Side-chain replacements in a minibinder against a bacterial PIN domain protein

The site on this bacterial PIN domain-containing protein poses a problem of mixed chemistry. Its helices display many glutamates, with phenylalanine, leucine, valine and methionine side chains lying among them. Nonpolar groups gain from being covered, whereas charged groups pay a price for leaving water, and a binder has to accommodate both on one surface.

Target sequence: MDYKLFVDSDVVIDFFTDREPYVNPASELFELNEQGKVKLFLSAVSINNIYYIVRKFLGHKKTLEVVELLTEMTEIVGTTKKEIIQALSNDFTDYEDSIQYSSALTIKDLDAIITRNVKDYKNSSIAVMTPLNFLKMKEKNES

Starting minibinder, 80 residues: LVERLFAELSVLQARYAGNHRLRVIGANIRKILERYRREMEEGGEEAASDDGREYFRRELEKVARFIRIFIDIAEKEEAK

Folding the sequences together gives this model.
Amino acid sequence: MDYKLFVDSDVVIDFFTDREPYVNPASELFELNEQGKVKLFLSAVSINNIYYIVRKFLGHKKTLEVVELLTEMTEIVGTTKKEIIQALSNDFTDYEDSIQYSSALTIKDLDAIITRNVKDYKNSSIAVMTPLNFLKMKEKNES
Amino acid sequence: LVERLFAELSVLQARYAGNHRLRVIGANIRKILERYRREMEEGGEEAASDDGREYFRRELEKVARFIRIFIDIAEKEEAK
Repeated sequence: MDYKLFVDSDVVIDFFTDREPYVNPASELFELNEQGKVKLFLSAVSINNIYYIVRKFLGHKKTLEVVELLTEMTEIVGTTKKEIIQALSNDFTDYEDSIQYSSALTIKDLDAIITRNVKDYKNSSIAVMTPLNFLKMKEKNES
Repeated sequence: LVERLFAELSVLQARYAGNHRLRVIGANIRKILERYRREMEEGGEEAASDDGREYFRRELEKVARFIRIFIDIAEKEEAK
């Protein structure tokens, strides 16, 4: 089964910066994406956050190459004025998360939002789960 | 060029096969390289044109950059 998943920036950062204990579930998601068993989407806004964090490990030029690779591995969802305005009314504590959520809503037939911090998305109309909980659910449904 | 990139990537994939994260990174890069090889082989007249050859040159240069970032990530992990 081919799941459409929106991943927040922390999941991507965990994968590229080897951040324990989150790196293993994140690595499994990227493996499933490579295998065509899931399709990973992320917000264009998330790219900025990912660059900022990853460059601390690799420096500016190499981080640009990571971003370039990421655009080949995943689908990037744009953010327009419409999503910015919608984000003002989602009743999220964190406005950046609200923008990411509004961007995720533009994805047709999105199955879930994947985040370490499910609480941040408590007002979501779309299923929200951690990388680990998604993997457990997928394994159970396929066993 | 494409064959050289496959050869280099194969060496790296074998060297780091025991590391799950690096295995996943390598697999993603290989899938990208395989896609471009397939497009070159199946693209016919358009792929063989001046514009097509320049397109594939740029895309293969991207893959070379991805292989270098694979190496850099692996070196950072070994340094831990």

All structures and binding effects described here are computed predictions, not measurements.

The binder meets the target with helices 2 and 3. Helix 2 lies against target F15, D18 and the stretch from S27 to E34, and extends to target E72 and M73. Helix 3 follows the target from L58 to E72. Each variant is compared with the parent, meaning the best design so far, and replacements always refer to binder positions.

I69→Q, in helix 3, is predicted to be deleterious. The isoleucine rests against target V66. Glutamine still reaches V66 and also meets target E65, while binder R65 loses its contact with that glutamate. A polar amide is probably a poorer partner for valine than a hydrocarbon side chain, and the starting design remains the parent.

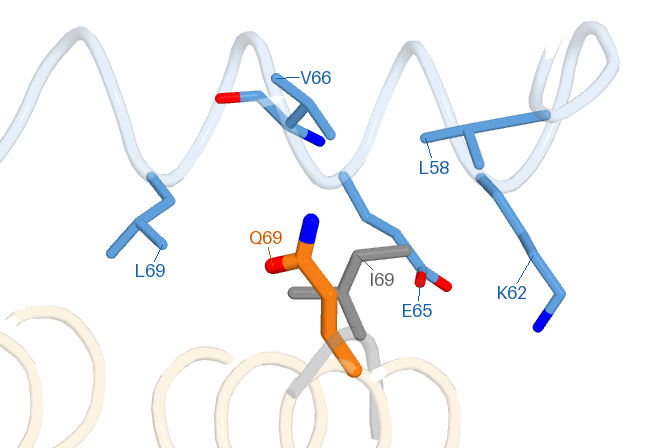
I69→Q is shown with the old side chain in gray, the new one in orange, and target L58, K62, E65, V66 and L69 in blue. Only one of the repeated predictions is pictured each time, with dashes for its possible hydrogen bonds; the description keeps to bonds found in a majority of the models.

With R65→F + F66→N + R68→P, predicted affinity decreases. Position 65 loses its salt bridge to target E68. The ring at 66, which spans target E68, L69 and E72, gives way to an asparagine that touches L69 and hydrogen-bonds to E68. Position 68 stays peripheral, although proline may strain helix 3. Contacts also shift along helix 2, so no single cause can be identified.

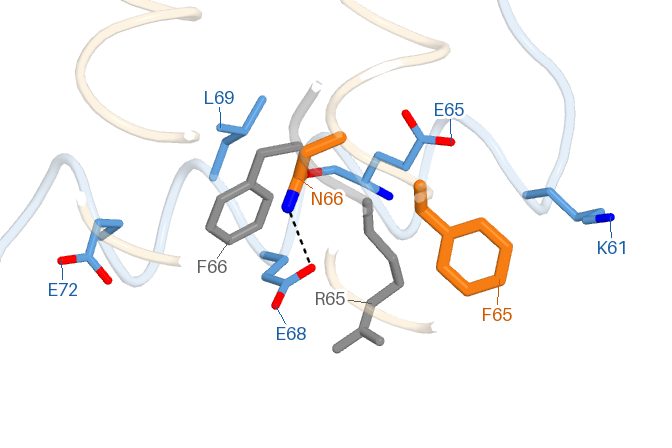
F66→N and R65→F are shown with target K61, E65, E68, L69 and E72.

H20→K + K31→Q + D72→F ranks lower than the parent. In helix 2, position 20 trades a hydrogen bond to target E31 for a salt bridge to target E28, and Q31 keeps the bond to the backbone of target E34 but packs less. In helix 3, F72 lies against target L58 and K62 without the aspartate's salt bridge to that lysine. The new contacts apparently do not repay the losses.

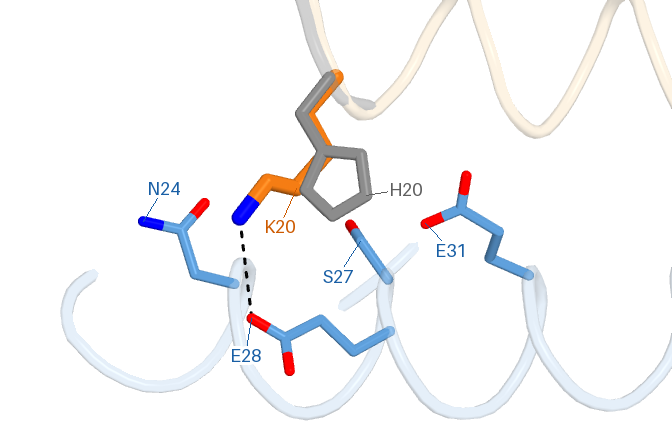
H20→K is shown with target N24, S27, E28 and E31.

R65→Y is predicted to be damaging. Tyrosine preserves the contact with target E65 but cannot form the arginine's salt bridge to target E68, which pairs with binder K62 instead. This single replacement suggests that a positive charge suits the space between these glutamates better than an aromatic ring.

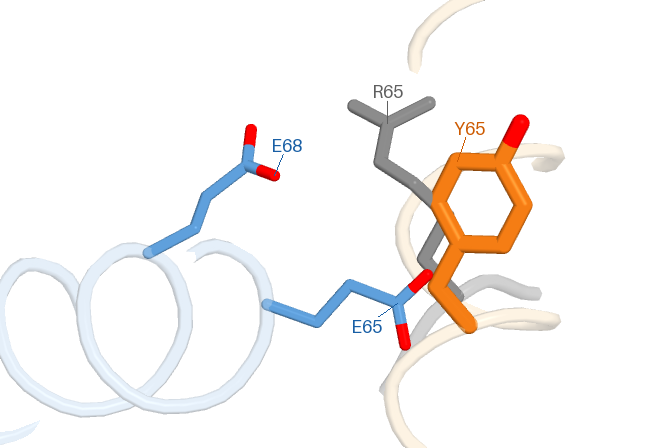
R65→Y is shown beside target E65 and E68.

V24→Y + R35→M + I69→E ranks far lower. In the parent, V24 nestles among target F15, F30 and E31, R35 pairs with target E72, and I69 covers target V66. The variant cannot be placed reliably on the target, so its contacts are unknown. Crowding at 24, a lost charge pair at 35 and a carboxylate facing valine at 69 are all plausible contributors.

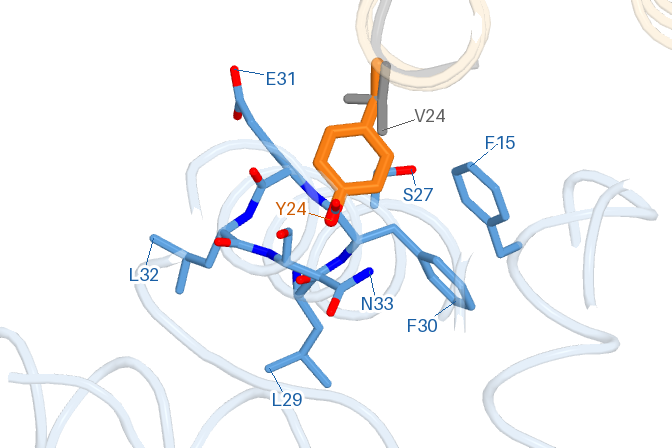
V24→Y is overlaid on the parent's pose, near target F15, S27, F30 and E31.

E77→A is predicted to be beneficial. The glutamate, near the end of helix 3, sits close to the negative charge of target D18. Alanine makes no lasting target contact, and binder K80 gains a hydrogen bond to the backbone of D18. Relief of repulsion is the likely explanation, showing how a replacement can help without making a contact of its own. This variant becomes the parent.

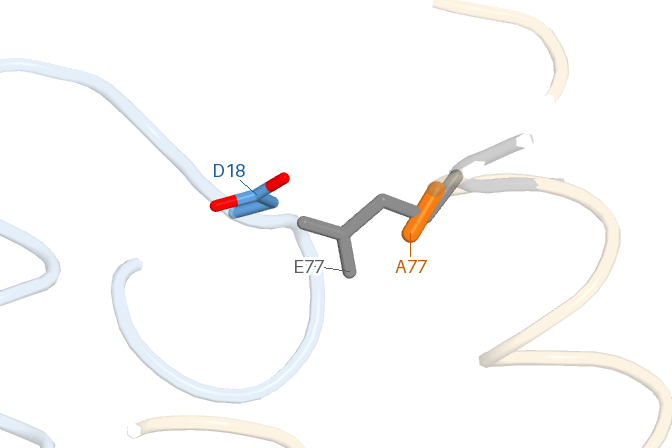
E77→A is shown beside target D18.

R68→D is predicted to be neutral. The arginine only grazes target E65, and the aspartate only grazes target K62 and E65. This position seems too peripheral for even a charge reversal to matter on its own, and the parent is retained.

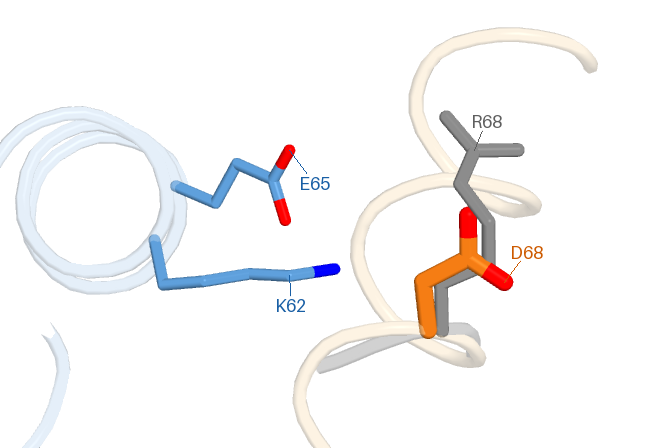
R68→D is shown with target K62 and E65.

With E59→P + F66→Q + R68→K, predicted affinity decreases. Proline removes a negative charge near target E72 but may disturb helix 3, and K68 has no steady partner. Q66 merely brushes target E68, L69 and E72, which phenylalanine covers. Despite some gains elsewhere, binder Y36 loses its bond to target E72 and binder I69 leaves target V66. The ring at 66 again looks useful, although its removal again coincides with a new proline.

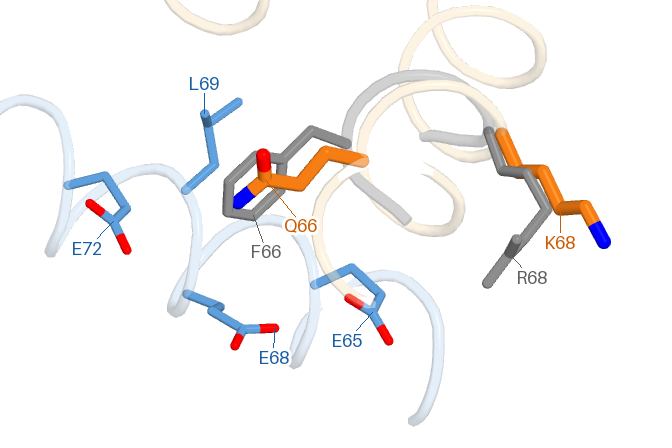
F66→Q and R68→K are shown with target E65, E68, L69 and E72.

D72→V is predicted to be strongly deleterious. The aspartate lies against target K62 and forms a salt bridge with it, whereas valine makes only glancing contact with target L58 and E65. Binder K80 also loses its bond to the backbone of target D18. With the neighbors it has in this parent, valine appears to offer little in return for the lost charge pair.

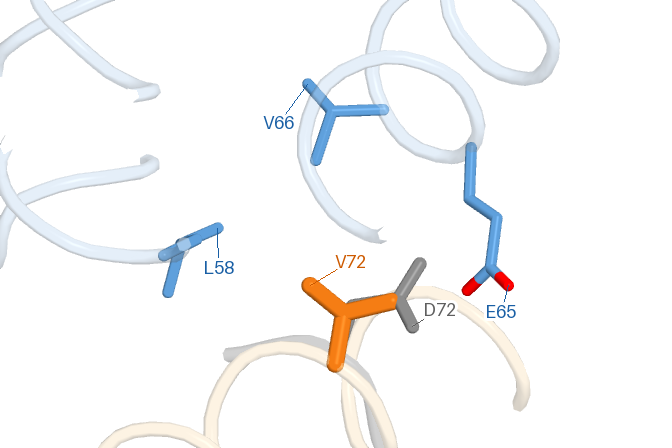
D72→V is shown with the old binder overlaid on the new pose, near target L58, E65 and V66.

Y36→H, in helix 2, is predicted to be tolerated, ranking about level with the parent. Tyrosine forms a hydrogen bond to target E72, while histidine has no persistent partner on the target. That bond seems dispensable, perhaps because binder R35 and K62 already pair with the same glutamate. The replacement is not carried forward.

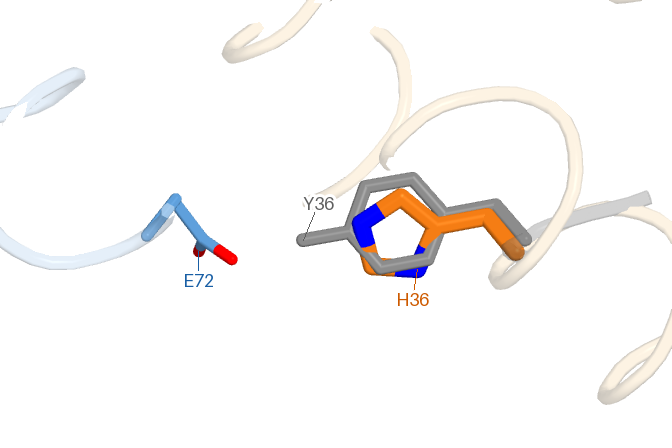
Y36→H is shown beside target E72.

R68→D + I69→L + D72→V ranks higher, and all three replacements pass into the new parent. Like the isoleucine in its parent, leucine at 69 meets target K62 and V66, and it adds target E65. V72 now rests against target K62, without a salt bridge, while D68 lightly touches the same lysine.

Replacements need not add up: alone, R68→D is neutral and D72→V is strongly damaging in the predictions. Leucine may seat the helix so that valine fits, or D68 may restore some negative charge near the lysine. I69→L is not tested alone, so the gain belongs to the combination.

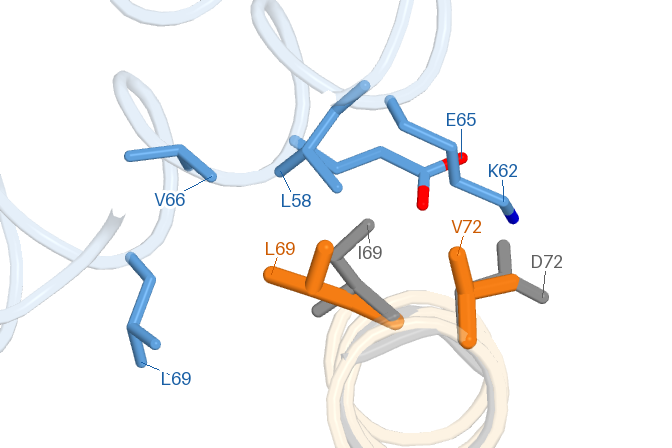
I69→L and D72→V are shown with target L58, K62, E65, V66 and L69.

R21→H + V24→L is predicted to be severely damaging. In the parent, R21 of helix 2 hydrogen-bonds to the backbone of target F15 and F16, lies against F15 and forms a salt bridge with target D18. One helical turn away, V24 fits against target F15, F30 and E31. No trustworthy bound arrangement emerges for the variant. Histidine is shorter than arginine and mostly uncharged, and leucine may be too large for the valine's niche, but their effects cannot be separated.

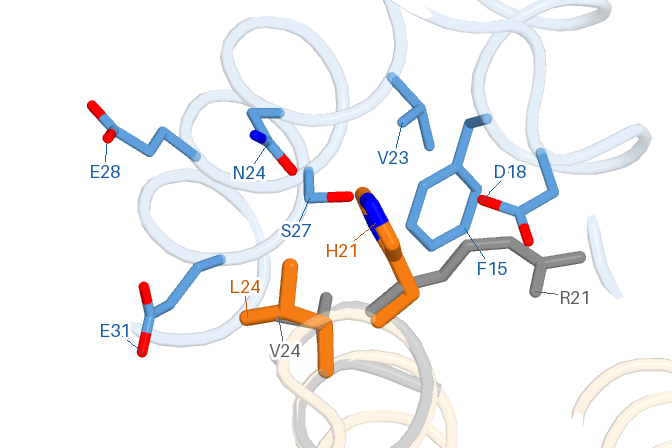
R21→H and V24→L are overlaid on the parent's pose, near target F15, D18, V23, S27 and E31.

R21→P + I25→K ranks far lower than the parent. The two replaced side chains both lie against target F15, and the variant's placement is too uncertain for new contacts to be described. Proline cannot supply the arginine's hydrogen bonds or charge and may distort helix 2, while lysine brings a charge to a spot where isoleucine covers an aromatic ring. Either change could undermine this end of the interface.

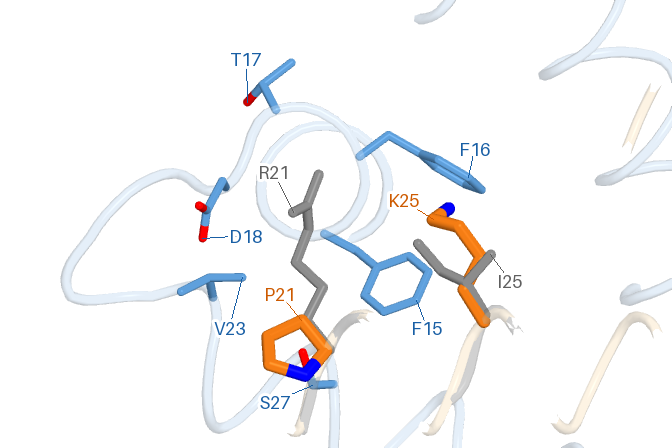
R21→P and I25→K are overlaid on the parent's pose, near target F15, F16, T17 and D18.

With Y36→V + I73→L, predicted affinity increases. In helix 3, I73 only skims target F16 and L58, whereas leucine settles against L58. Valine at 36 gives up the hydrogen bond to target E72 and makes no lasting contact in its place. Elsewhere, binder H20 gains packing against target E31, and binder L69 loses its contact with target K62. Since losing the same hydrogen bond is neutral in Y36→H, the closer nonpolar fit at 73 is a plausible source of the gain, although neither replacement is tested alone. Both enter the parent.

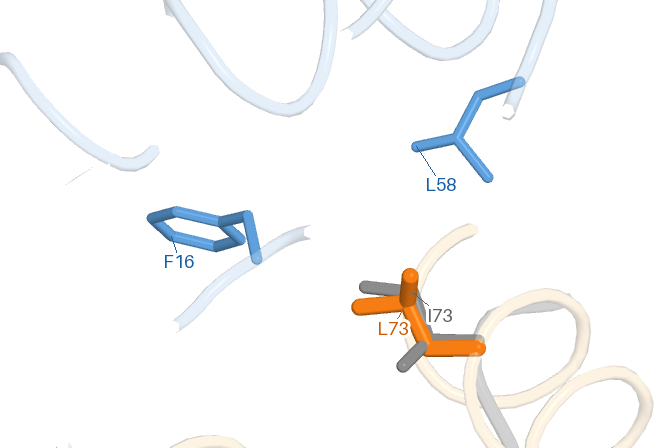
I73→L is shown with target F16 and L58.

R15→K + A64→S leaves predicted affinity about unchanged. Position 15 is in helix 1 and position 64 in helix 3, and neither engages the target consistently before or after replacement. Mild changes away from the contact surface would be expected to matter little, and the parent stays as it is.

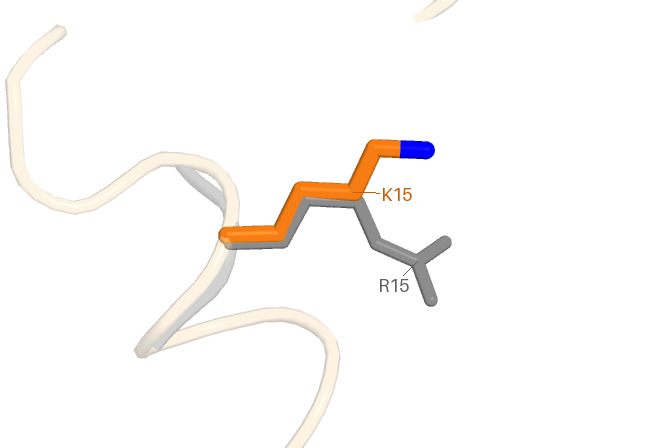
R15→K is shown, with no target residue close enough to be drawn.

R35→K + L73→R is predicted to be strongly deleterious. Lysine keeps the positive charge at 35 but loses the salt bridge to target E72, possibly because it lacks arginine's reach. R73 still lies against target L58 and adds a hydrogen bond to the backbone of target F16, while binder K80 loses its bond to the backbone of target D18. The new bond probably cannot offset these losses and the cost of placing a charge beside nonpolar side chains.

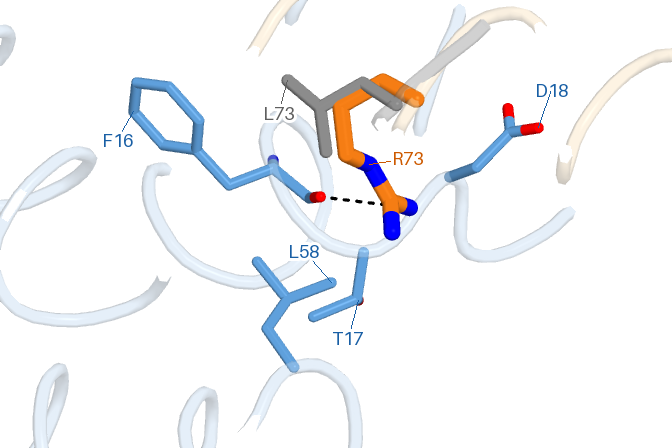
L73→R is shown with target F16, T17, D18 and L58.

H20→L + I32→T, both in helix 2, is predicted to be neutral. Leucine at 20 retains the contact with target S27 but loses those with target E28 and E31, including the hydrogen bond to E31. Threonine at 32 rests against target E72, as isoleucine does, and adds a hydrogen bond to it. A loss and a gain may cancel, or both may be small. Neither replacement is kept.

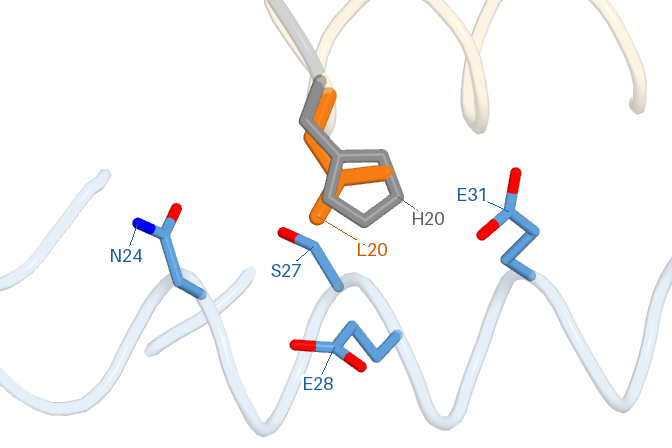
H20→L is shown with target N24, S27, E28 and E31.

For L69→E + V72→L + K80→F, predicted affinity decreases sharply. Glutamate at 69 touches target K62 and V66 but brings its negative charge close to target E65. Leucine at 72 keeps the contact with target K62 and extends to target L58. At the binder's C terminus, phenylalanine loses both the salt bridge and the backbone hydrogen bond that lysine makes with target D18. Repulsion at 69 and the lost pairing at 80 are the likeliest causes, and the first agrees with the poor showing of the other variants that make position 69 polar.

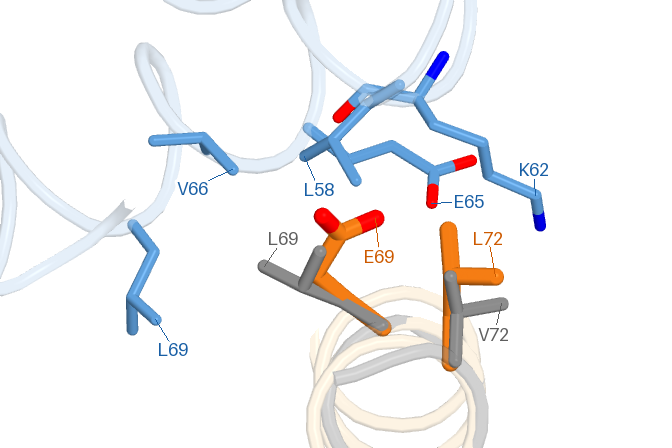
L69→E and V72→L are shown with target L58, K62, E65, V66 and L69.

R21→H + K31→E + R65→A ranks far lower. Histidine at 21 still lies against target F15, D18 and V23 and bonds to the backbone of F15, but it lacks the arginine's bond to target F16 and salt bridge to D18. Glutamate at 31 loses the lysine's hydrogen bond to the backbone of target E34 and scarcely meets that residue. Alanine at 65 touches target E65 but cannot pair with target E68. Each replacement removes a positive charge facing an acidic surface, which probably explains the size of the combined loss.

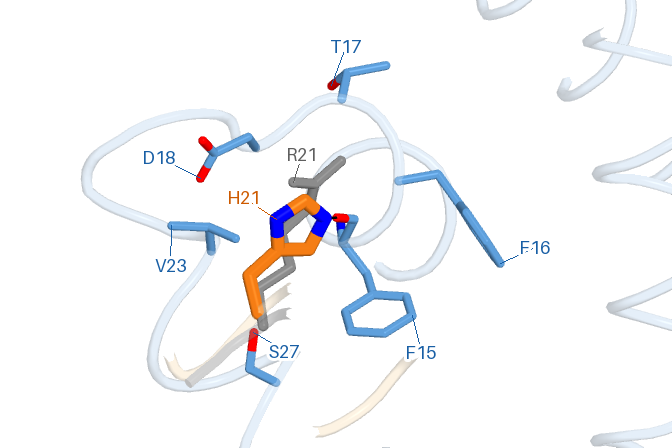
R21→H is shown with target F15, F16, T17, D18, V23 and S27.

The best design overall carries Y36→V + R68→D + I69→L + D72→V + I73→L + E77→A. It ranks far higher than the starting minibinder, and its interface is predicted with confidence.

Final sequence: LVERLFAELSVLQARYAGNHRLRVIGANIRKILERVRREMEEGGEEAASDDGREYFRRELEKVARFIDLFIVLAEKAEAK

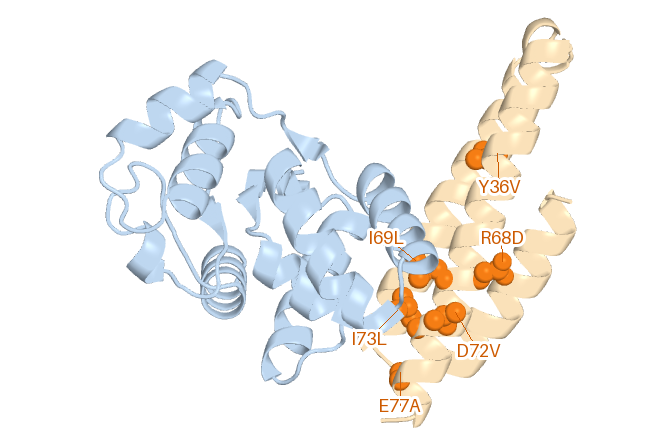
The whole final complex is shown with the target in pale blue, the binder in pale orange, and the side chains that differ from the start as orange spheres.

Against this target, the predictions favor a binder that meets the acidic residues with long, positively charged side chains. Binder R21 and K80 engage target D18 and the nearby backbone, binder R35 and K62 pair with target E72, and binder R65 pairs with target E68. Every variant that replaces R21, R35, R65 or K80 ranks lower, although only position 65 is tested alone. At binder position 77, close to target D18, alanine is preferred to glutamate.

Among these charge pairs, the predictions favor nonpolar side chains of fitting size: binder V24 and I25 against target F15, binder F66 over target L69, binder L69 against target V66, and binder L73 against target L58. Position 72 depends on its neighbors, with aspartate preferred in the original setting and valine succeeding only alongside binder D68 and L69. Binder positions 15, 20, 32, 36, 64 and 68 accept at least some variation. The changes to avoid, with the caution that most are seen only in combination, are polar or charged side chains at 25, 66, 69 and 73, larger ones at 24, prolines in the contacting helices, and loss of the positive charges that pair with the target's carboxylates.